# Fitting a minibinder to an HTH deoR-type protein

This site poses a problem of mixed chemistry: leucines, isoleucine and aromatic rings lie close to acidic side chains, on both helices and loops. A binder must cover the greasy surfaces while accommodating the charges beside them. The target is an HTH deoR-type domain-containing protein from Clostridia, possibly a single domain of it, and the binder is a three-helix protein of 65 residues.

Target sequence: MNDRQQQLISLLCQRRSDSIQNLAMELGVCERTIRRDIEELTLTYPIETVRGRYGGGVRMADWYFQDRPKLTPKQTALLKRLAIGLHGEDLDEMNRILTHFAS

Starting binder: MSSIERLIRILSKIGMALIKDKRIARRLIRKMRRSIKKYPKFRYDPAAHFINLVFEQKEKEEAAQ

Here is the predicted structure of the unmutated complex.
Amino acid sequence: MNDRQQQLISLLCQRRSDSIQNLAMELGVCERTIRRDIEELTLTYPIETVRGRYGGGVRMADWYFQDRPKLTPKQTALLKRLAIGLHGEDLDEMNRILTHFAS
Amino acid sequence: MSSIERLIRILSKIGMALIKDKRIARRLIRKMRRSIKKYPKFRYDPAAHFINLVFEQKEKEEAAQ
């Protein structure tokens, strides 16, 4: 992944969406270059095309961020209280959630 | 039941348990389910996003009392 493609991921993570035209202008390349970059990046990142009035655009999926997601201590405590009422496969899955986000 | 379906089920229970306005809870659950099913290799990213939205909504509801 080249420096321009890294910038493109950073821009989409910050802005969530943009038009191909704006991305091309900001990164100093033609629109065809941005479309090609998006095609390649979509193989690895959850980037979606957005149809629109201005010839189309792209967005990063609402839940994808560059930072690793974490649960706060308040969120963790409340989920542990909910776990008290869970059994079997539901309890197992809640414990996997709690373990996944503990670090 | 698949691991994806188990994850969606428990996340749905969390949303329904914590949010009073069930229209909002169901909307958040529907969006979460679509995201996980569309991108199953990223399952925990939409899971964390969903949990954050549930807690934001819960806090809004508590502040409105």

All structures and effects here are computed, not measured, and come from comparing how a model rates each predicted interface. Substitutions are always in the binder, and each variant is compared with the reference, the best design up to that point.

## The aromatic patches

Y44W changes a helix 3 tyrosine that rests against the target's H100 and F101. It is predicted to boost binding and becomes the reference. The tryptophan keeps both partners and also reaches target I97, so its larger ring probably covers more of this hydrophobic patch.

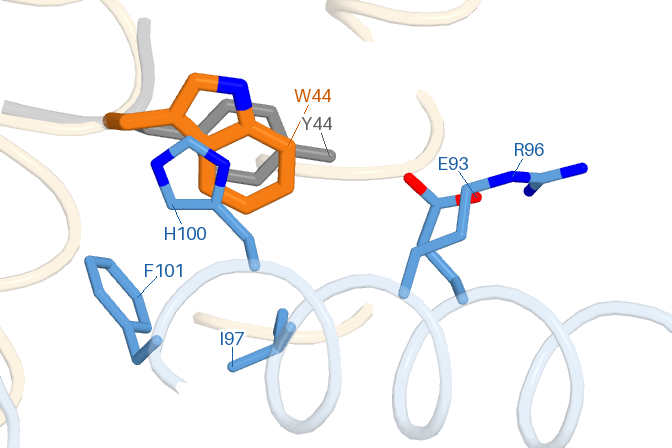
Y44W near target I97, H100 and F101, with the old side chain gray, the new one orange and target residues blue. Only one of the repeated predictions is pictured each time, with dashes for its possible hydrogen bonds; the description keeps to bonds found in a majority of the models.

In helix 2, S35D replaces a serine that lies against target W63 and hydrogen-bonds to it. Predicted binding is stronger, and D35 is carried forward. The aspartate still touches W63, but loses the hydrogen bond and sits near the like charge of target D62. These contacts do not explain the gain.

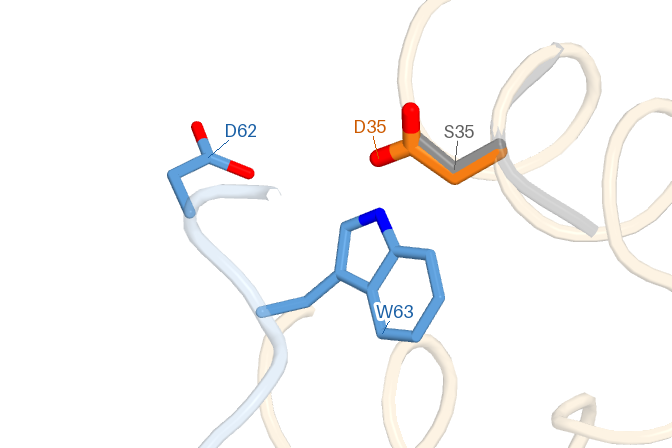
S35D beside target D62 and W63.

F42N alters a binder loop residue nestled against the target's P46, W63 and Y64. Predicted binding is much weaker. Asparagine retains only W63, and binder N52 loses its hydrogen bond to target Q75. A short polar side chain probably covers too little of this cluster of rings.

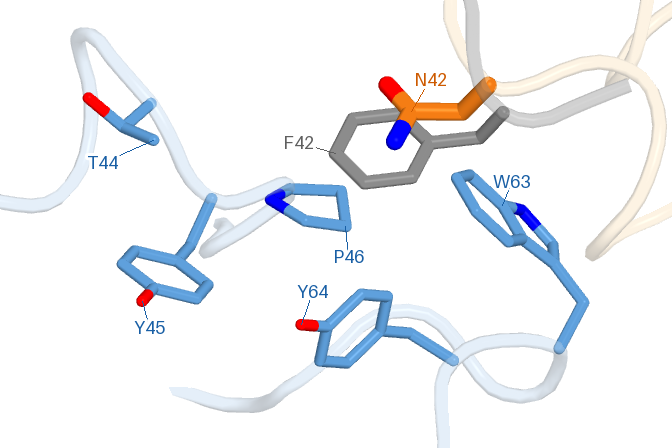
F42N with target P46, W63 and Y64.

## The faces of helices 3 and 1

Near the end of helix 3, E59W removes a salt bridge to target K74. Predicted binding hardly changes, and the reference stays. The tryptophan only grazes K74, suggesting that this peripheral charge pair contributes little.

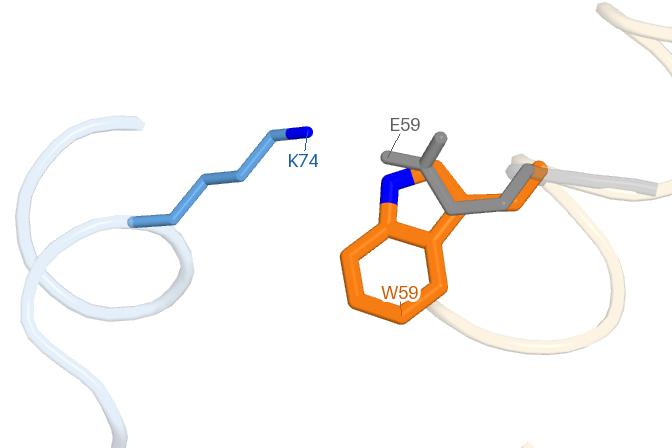
E59W next to target K74.

P46M replaces the binder proline that leans on target W63 early in helix 3. The substitution is predicted to diminish binding. Methionine still touches W63, but binder I14 and L18 lose their contacts with target L82 and L78. A long side chain may fit poorly here and shift the binder, although other contacts do form.

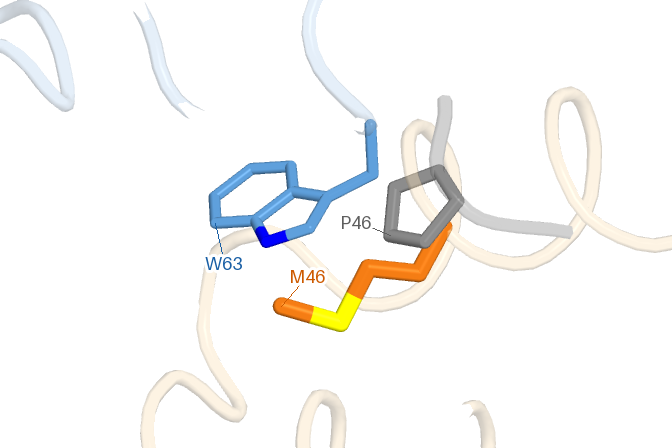
P46M against target W63.

L11V shortens a helix 1 leucine that only brushes target I97. The predicted effect is negligible. Valine sits more firmly against I97 while nearby salt bridges rearrange, so either aliphatic residue seems adequate.

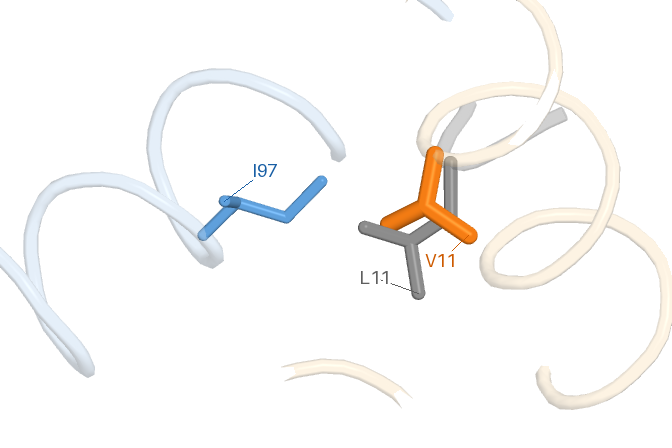
L11V beside target I97.

I10V/A48G trims an isoleucine lying among the target's D90, E93, M94 and I97, and an alanine touching target F101. Predicted binding stays level, and neither substitution is kept. V10 holds the same partners, while G48 makes only glancing contact with target P69 and F101. Binder I51 now reaches F101, perhaps making up for the missing methyl group.

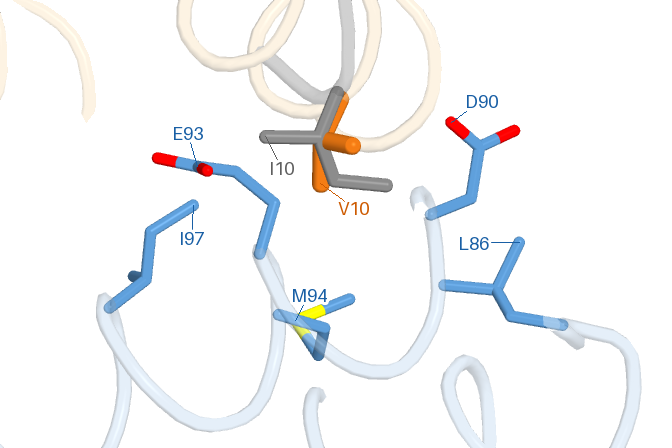
I10V among target D90, E93, M94 and I97.

## Around the target's W63 loop

K31H changes a helix 2 lysine that, in the reference, forms a salt bridge with target D62. Weaker binding is predicted. Histidine finds no lasting partner; being shorter and mostly neutral, it probably cannot replace the charge pair.

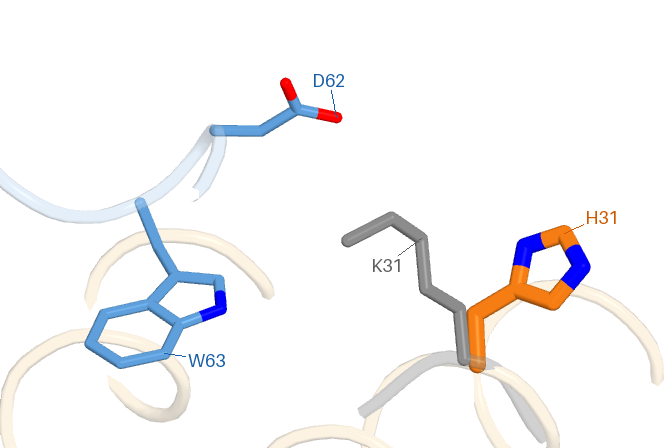
K31H near target D62 and W63.

Farther along that helix, K38A removes the lysine paired with target E48. This variant is predicted to diminish binding. Alanine makes no stable contact with the target. The lost salt bridge is a possible cause, but so is the loss of the lysine's long hydrocarbon stem.

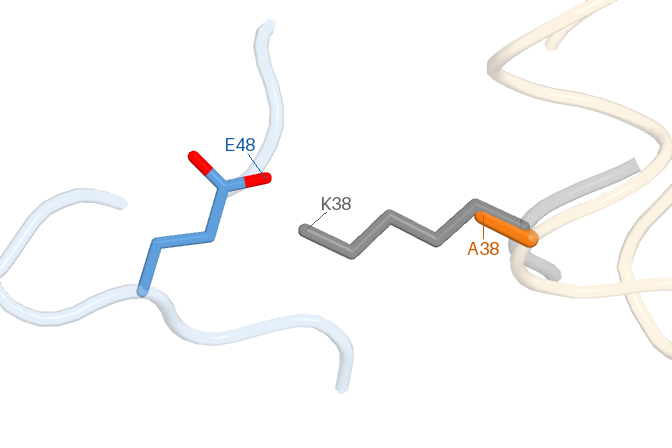
K38A opposite target E48.

K38N/P46Y changes both that E48 partner and the proline on target W63. Predicted binding falls sharply. N38 has no persistent contact, Y46 touches W63, and the bridge from binder K31 to target D62 disappears. A short residue at 38 and a bulky one at 46 may both hurt, but their shares cannot be separated.

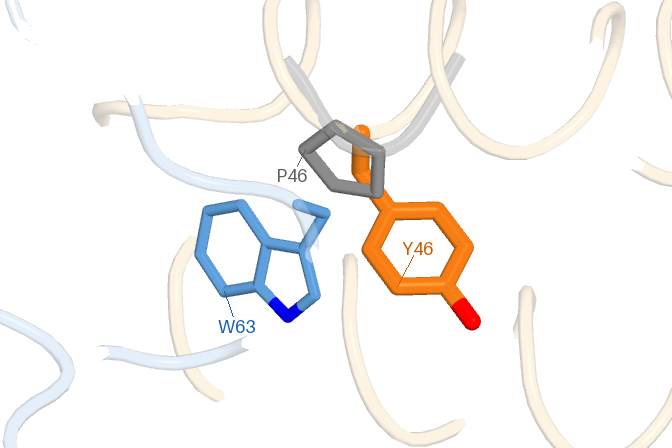
P46Y against target W63.

In helix 3, H49Y/N52Q replaces a histidine touching target W63 and an asparagine hydrogen-bonded to target Q75. The model predicts essentially the same binding. Y49 spreads across the target's D62, W63 and F65, whereas Q52 loses the hydrogen bond and just skims target R68. A gain and a loss may cancel, or both may be minor.

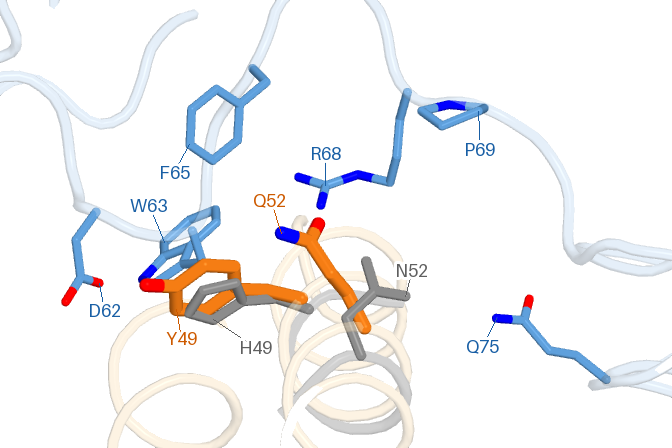
H49Y/N52Q with target D62, W63, F65, R68 and Q75.

## The target's helical surface and the binder loop

L7H puts a polar ring in place of a helix 1 leucine that contacts target I97. Predicted binding is about unchanged. Histidine instead lies against target E93 and hydrogen-bonds to it, while binder L11 takes up contact with I97. This position borders both greasy and acidic surface, which may explain its tolerance.

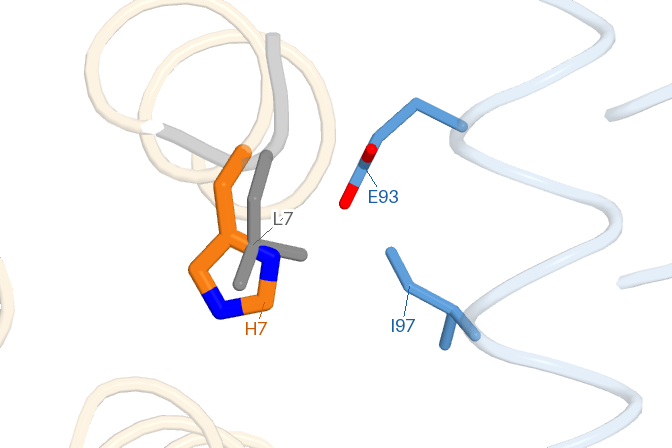
L7H with target E93 and I97.

I51L reshapes a helix 3 side chain resting on target L71. No real change in binding is predicted. Leucine contacts target F101 instead, and binder F55 picks up L71, apparently trading one hydrophobic arrangement for an equivalent one.

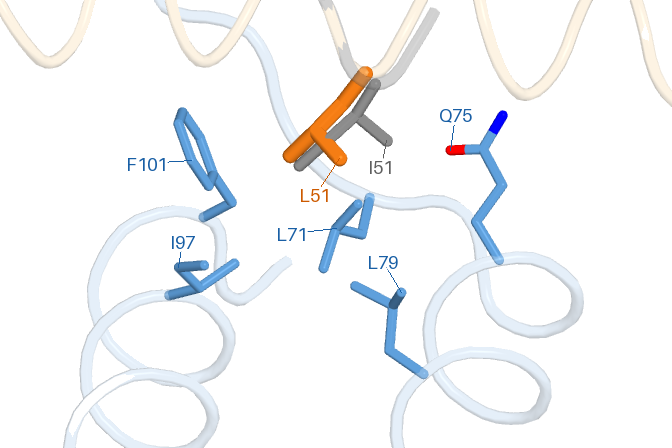
I51L among target L71, I97 and F101.

F42R/N52F replaces the phenylalanine on the target's P46, W63 and Y64, along with the asparagine bonded to target Q75. Predicted binding holds steady, and the reference is retained. R42 keeps P46 and W63 and hydrogen-bonds to the backbone of target T44, while F52 scarcely reaches target R68. Arginine's long stem and flat tip may supply coverage that asparagine could not, though the paired substitution leaves this uncertain.

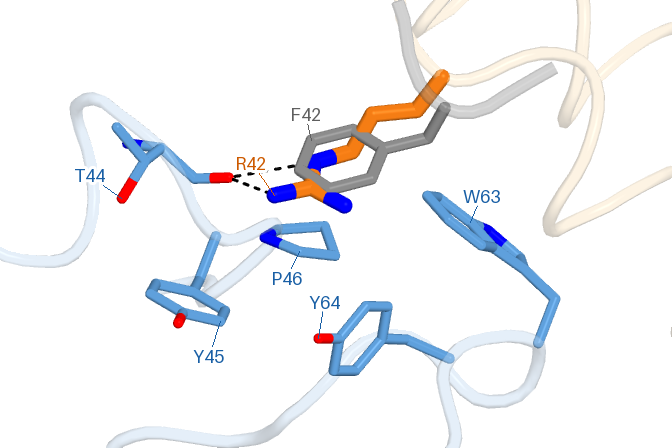
F42R with target T44, P46, W63 and Y64.

K13R exchanges one positive residue for another in helix 1, where lysine lies against target D90 and forms a salt bridge with it. Predicted binding is weaker. Arginine keeps the bridge and touches target L86, but binder R9 loses its bridge to target E89, and some hydrophobic contacts shift. The larger head group may disturb its neighbors, although similar shifts occur in neutral variants, so the cause is unclear.

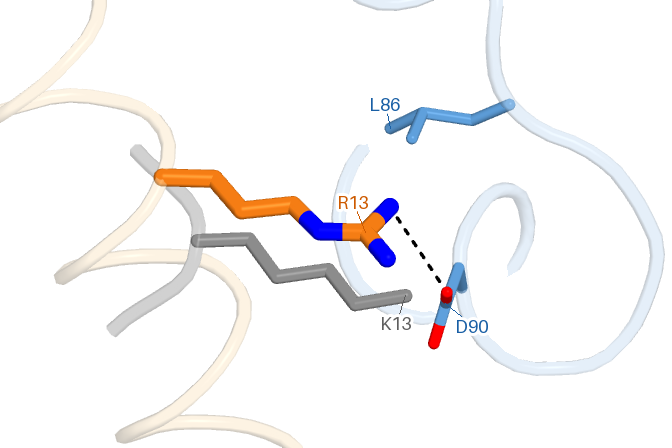
K13R beside target L86 and D90.

## Helix 3 and the edges of the site

P46V/A48G changes the proline on target W63 and the alanine on target F101. Together they are predicted to boost binding, and this variant becomes the reference. V46 stays on W63, and G48 only brushes target P69 and F101. Binder F42 gains contact with target Y45, and binder D45 with target Y64. Compact residues may let helix 3 settle better against the target. A48G brought no net gain alongside I10V, but neither substitution is tested alone, so the credit belongs to the pair.

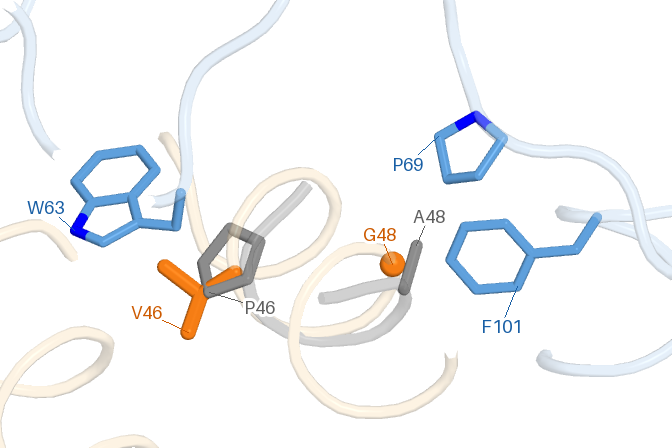
P46V/A48G with target W63, P69 and F101.

K38L gives up the salt bridge to target E48 in the new reference. Predicted binding is much the same, and lysine stays. Leucine makes no sustained target contact, so the bridge is evidently dispensable here. Its bulk or helix-forming tendency may provide something that alanine lacked, though the two were tested in different references.

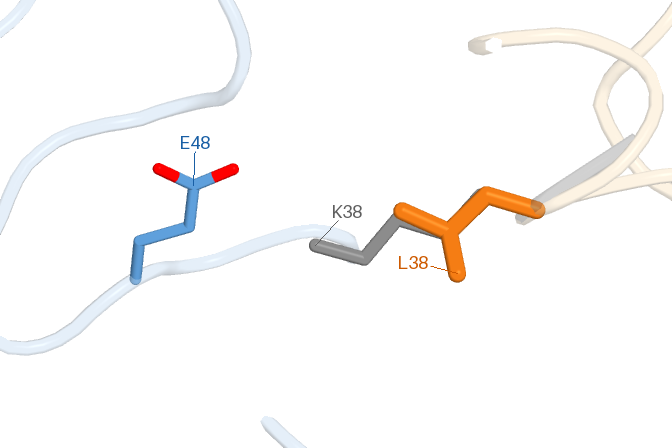
K38L opposite target E48.

K58M replaces a helix 3 lysine lying against target L78. The substitution leaves predicted binding about where it was. Methionine keeps that contact, which suggests that it depends on the nonpolar length of the side chain rather than its charge.

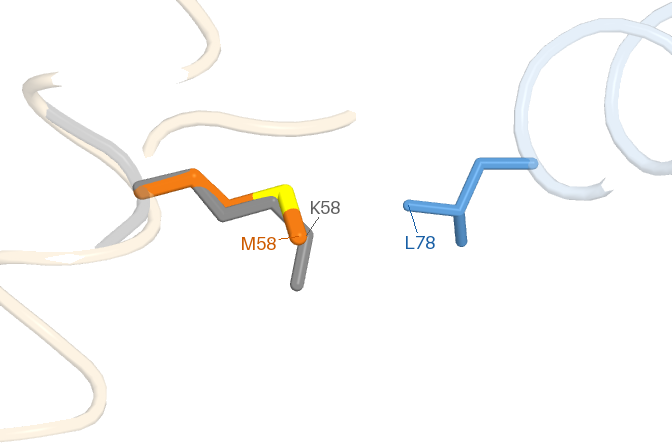
K58M against target L78.

V46K puts a long, charged residue in place of the valine on target W63. A large drop in binding is predicted. Lysine still touches W63, but binder K38 and Y39 lose their salt bridge and hydrogen bond to target E48. As with methionine, extra length probably disturbs the fit, and the charge may add a further cost.

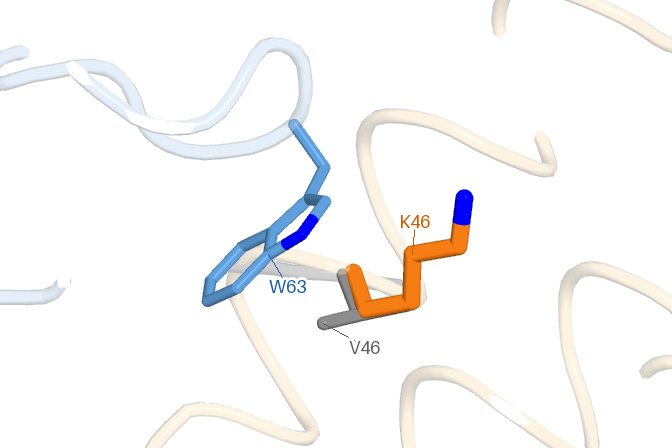
V46K against target W63.

## What the target asks of a binder

The best design carries S35D/Y44W/P46V/A48G. Its predicted binding is much stronger than that of the starting binder, and its interface is modelled with confidence.

Final binder: MSSIERLIRILSKIGMALIKDKRIARRLIRKMRRDIKKYPKFRWDVAGHFINLVFEQKEKEEAAQ

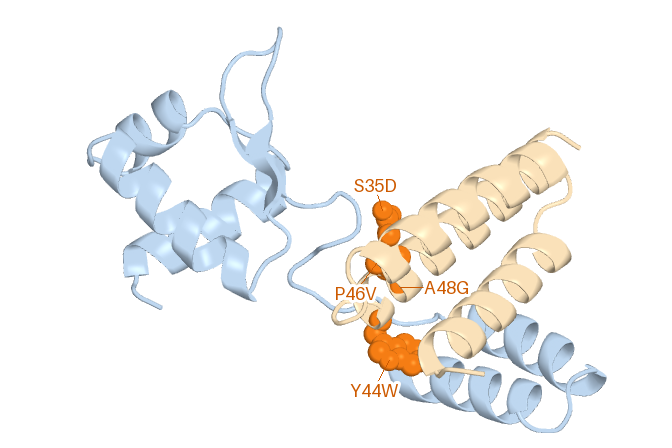
The whole final complex, with the target pale blue, the binder pale orange and side chains that differ from the start as orange spheres.

The predictions favor a large aromatic residue at binder position 44, covering the target's I97, H100 and F101. Around target W63, they favor a broad side chain such as phenylalanine at 42 and a compact one at 46, best seen as valine paired with glycine at 48. Aspartate is preferred to serine at 35, for reasons the contacts leave open. Lysine is favored at 31, facing target D62, and at 13, near target D90, while 38 accepts lysine or leucine.

Binder I10, I14, L18 and F55 cover the target's hydrophobic helical surface, though the last three are never varied. Positions 7, 11, 51, 58 and 59 tolerate the substitutions tried. The predictions argue against long or bulky residues at 46, especially lysine, and against asparagine at 42, alanine at 38, histidine at 31 and arginine at 13.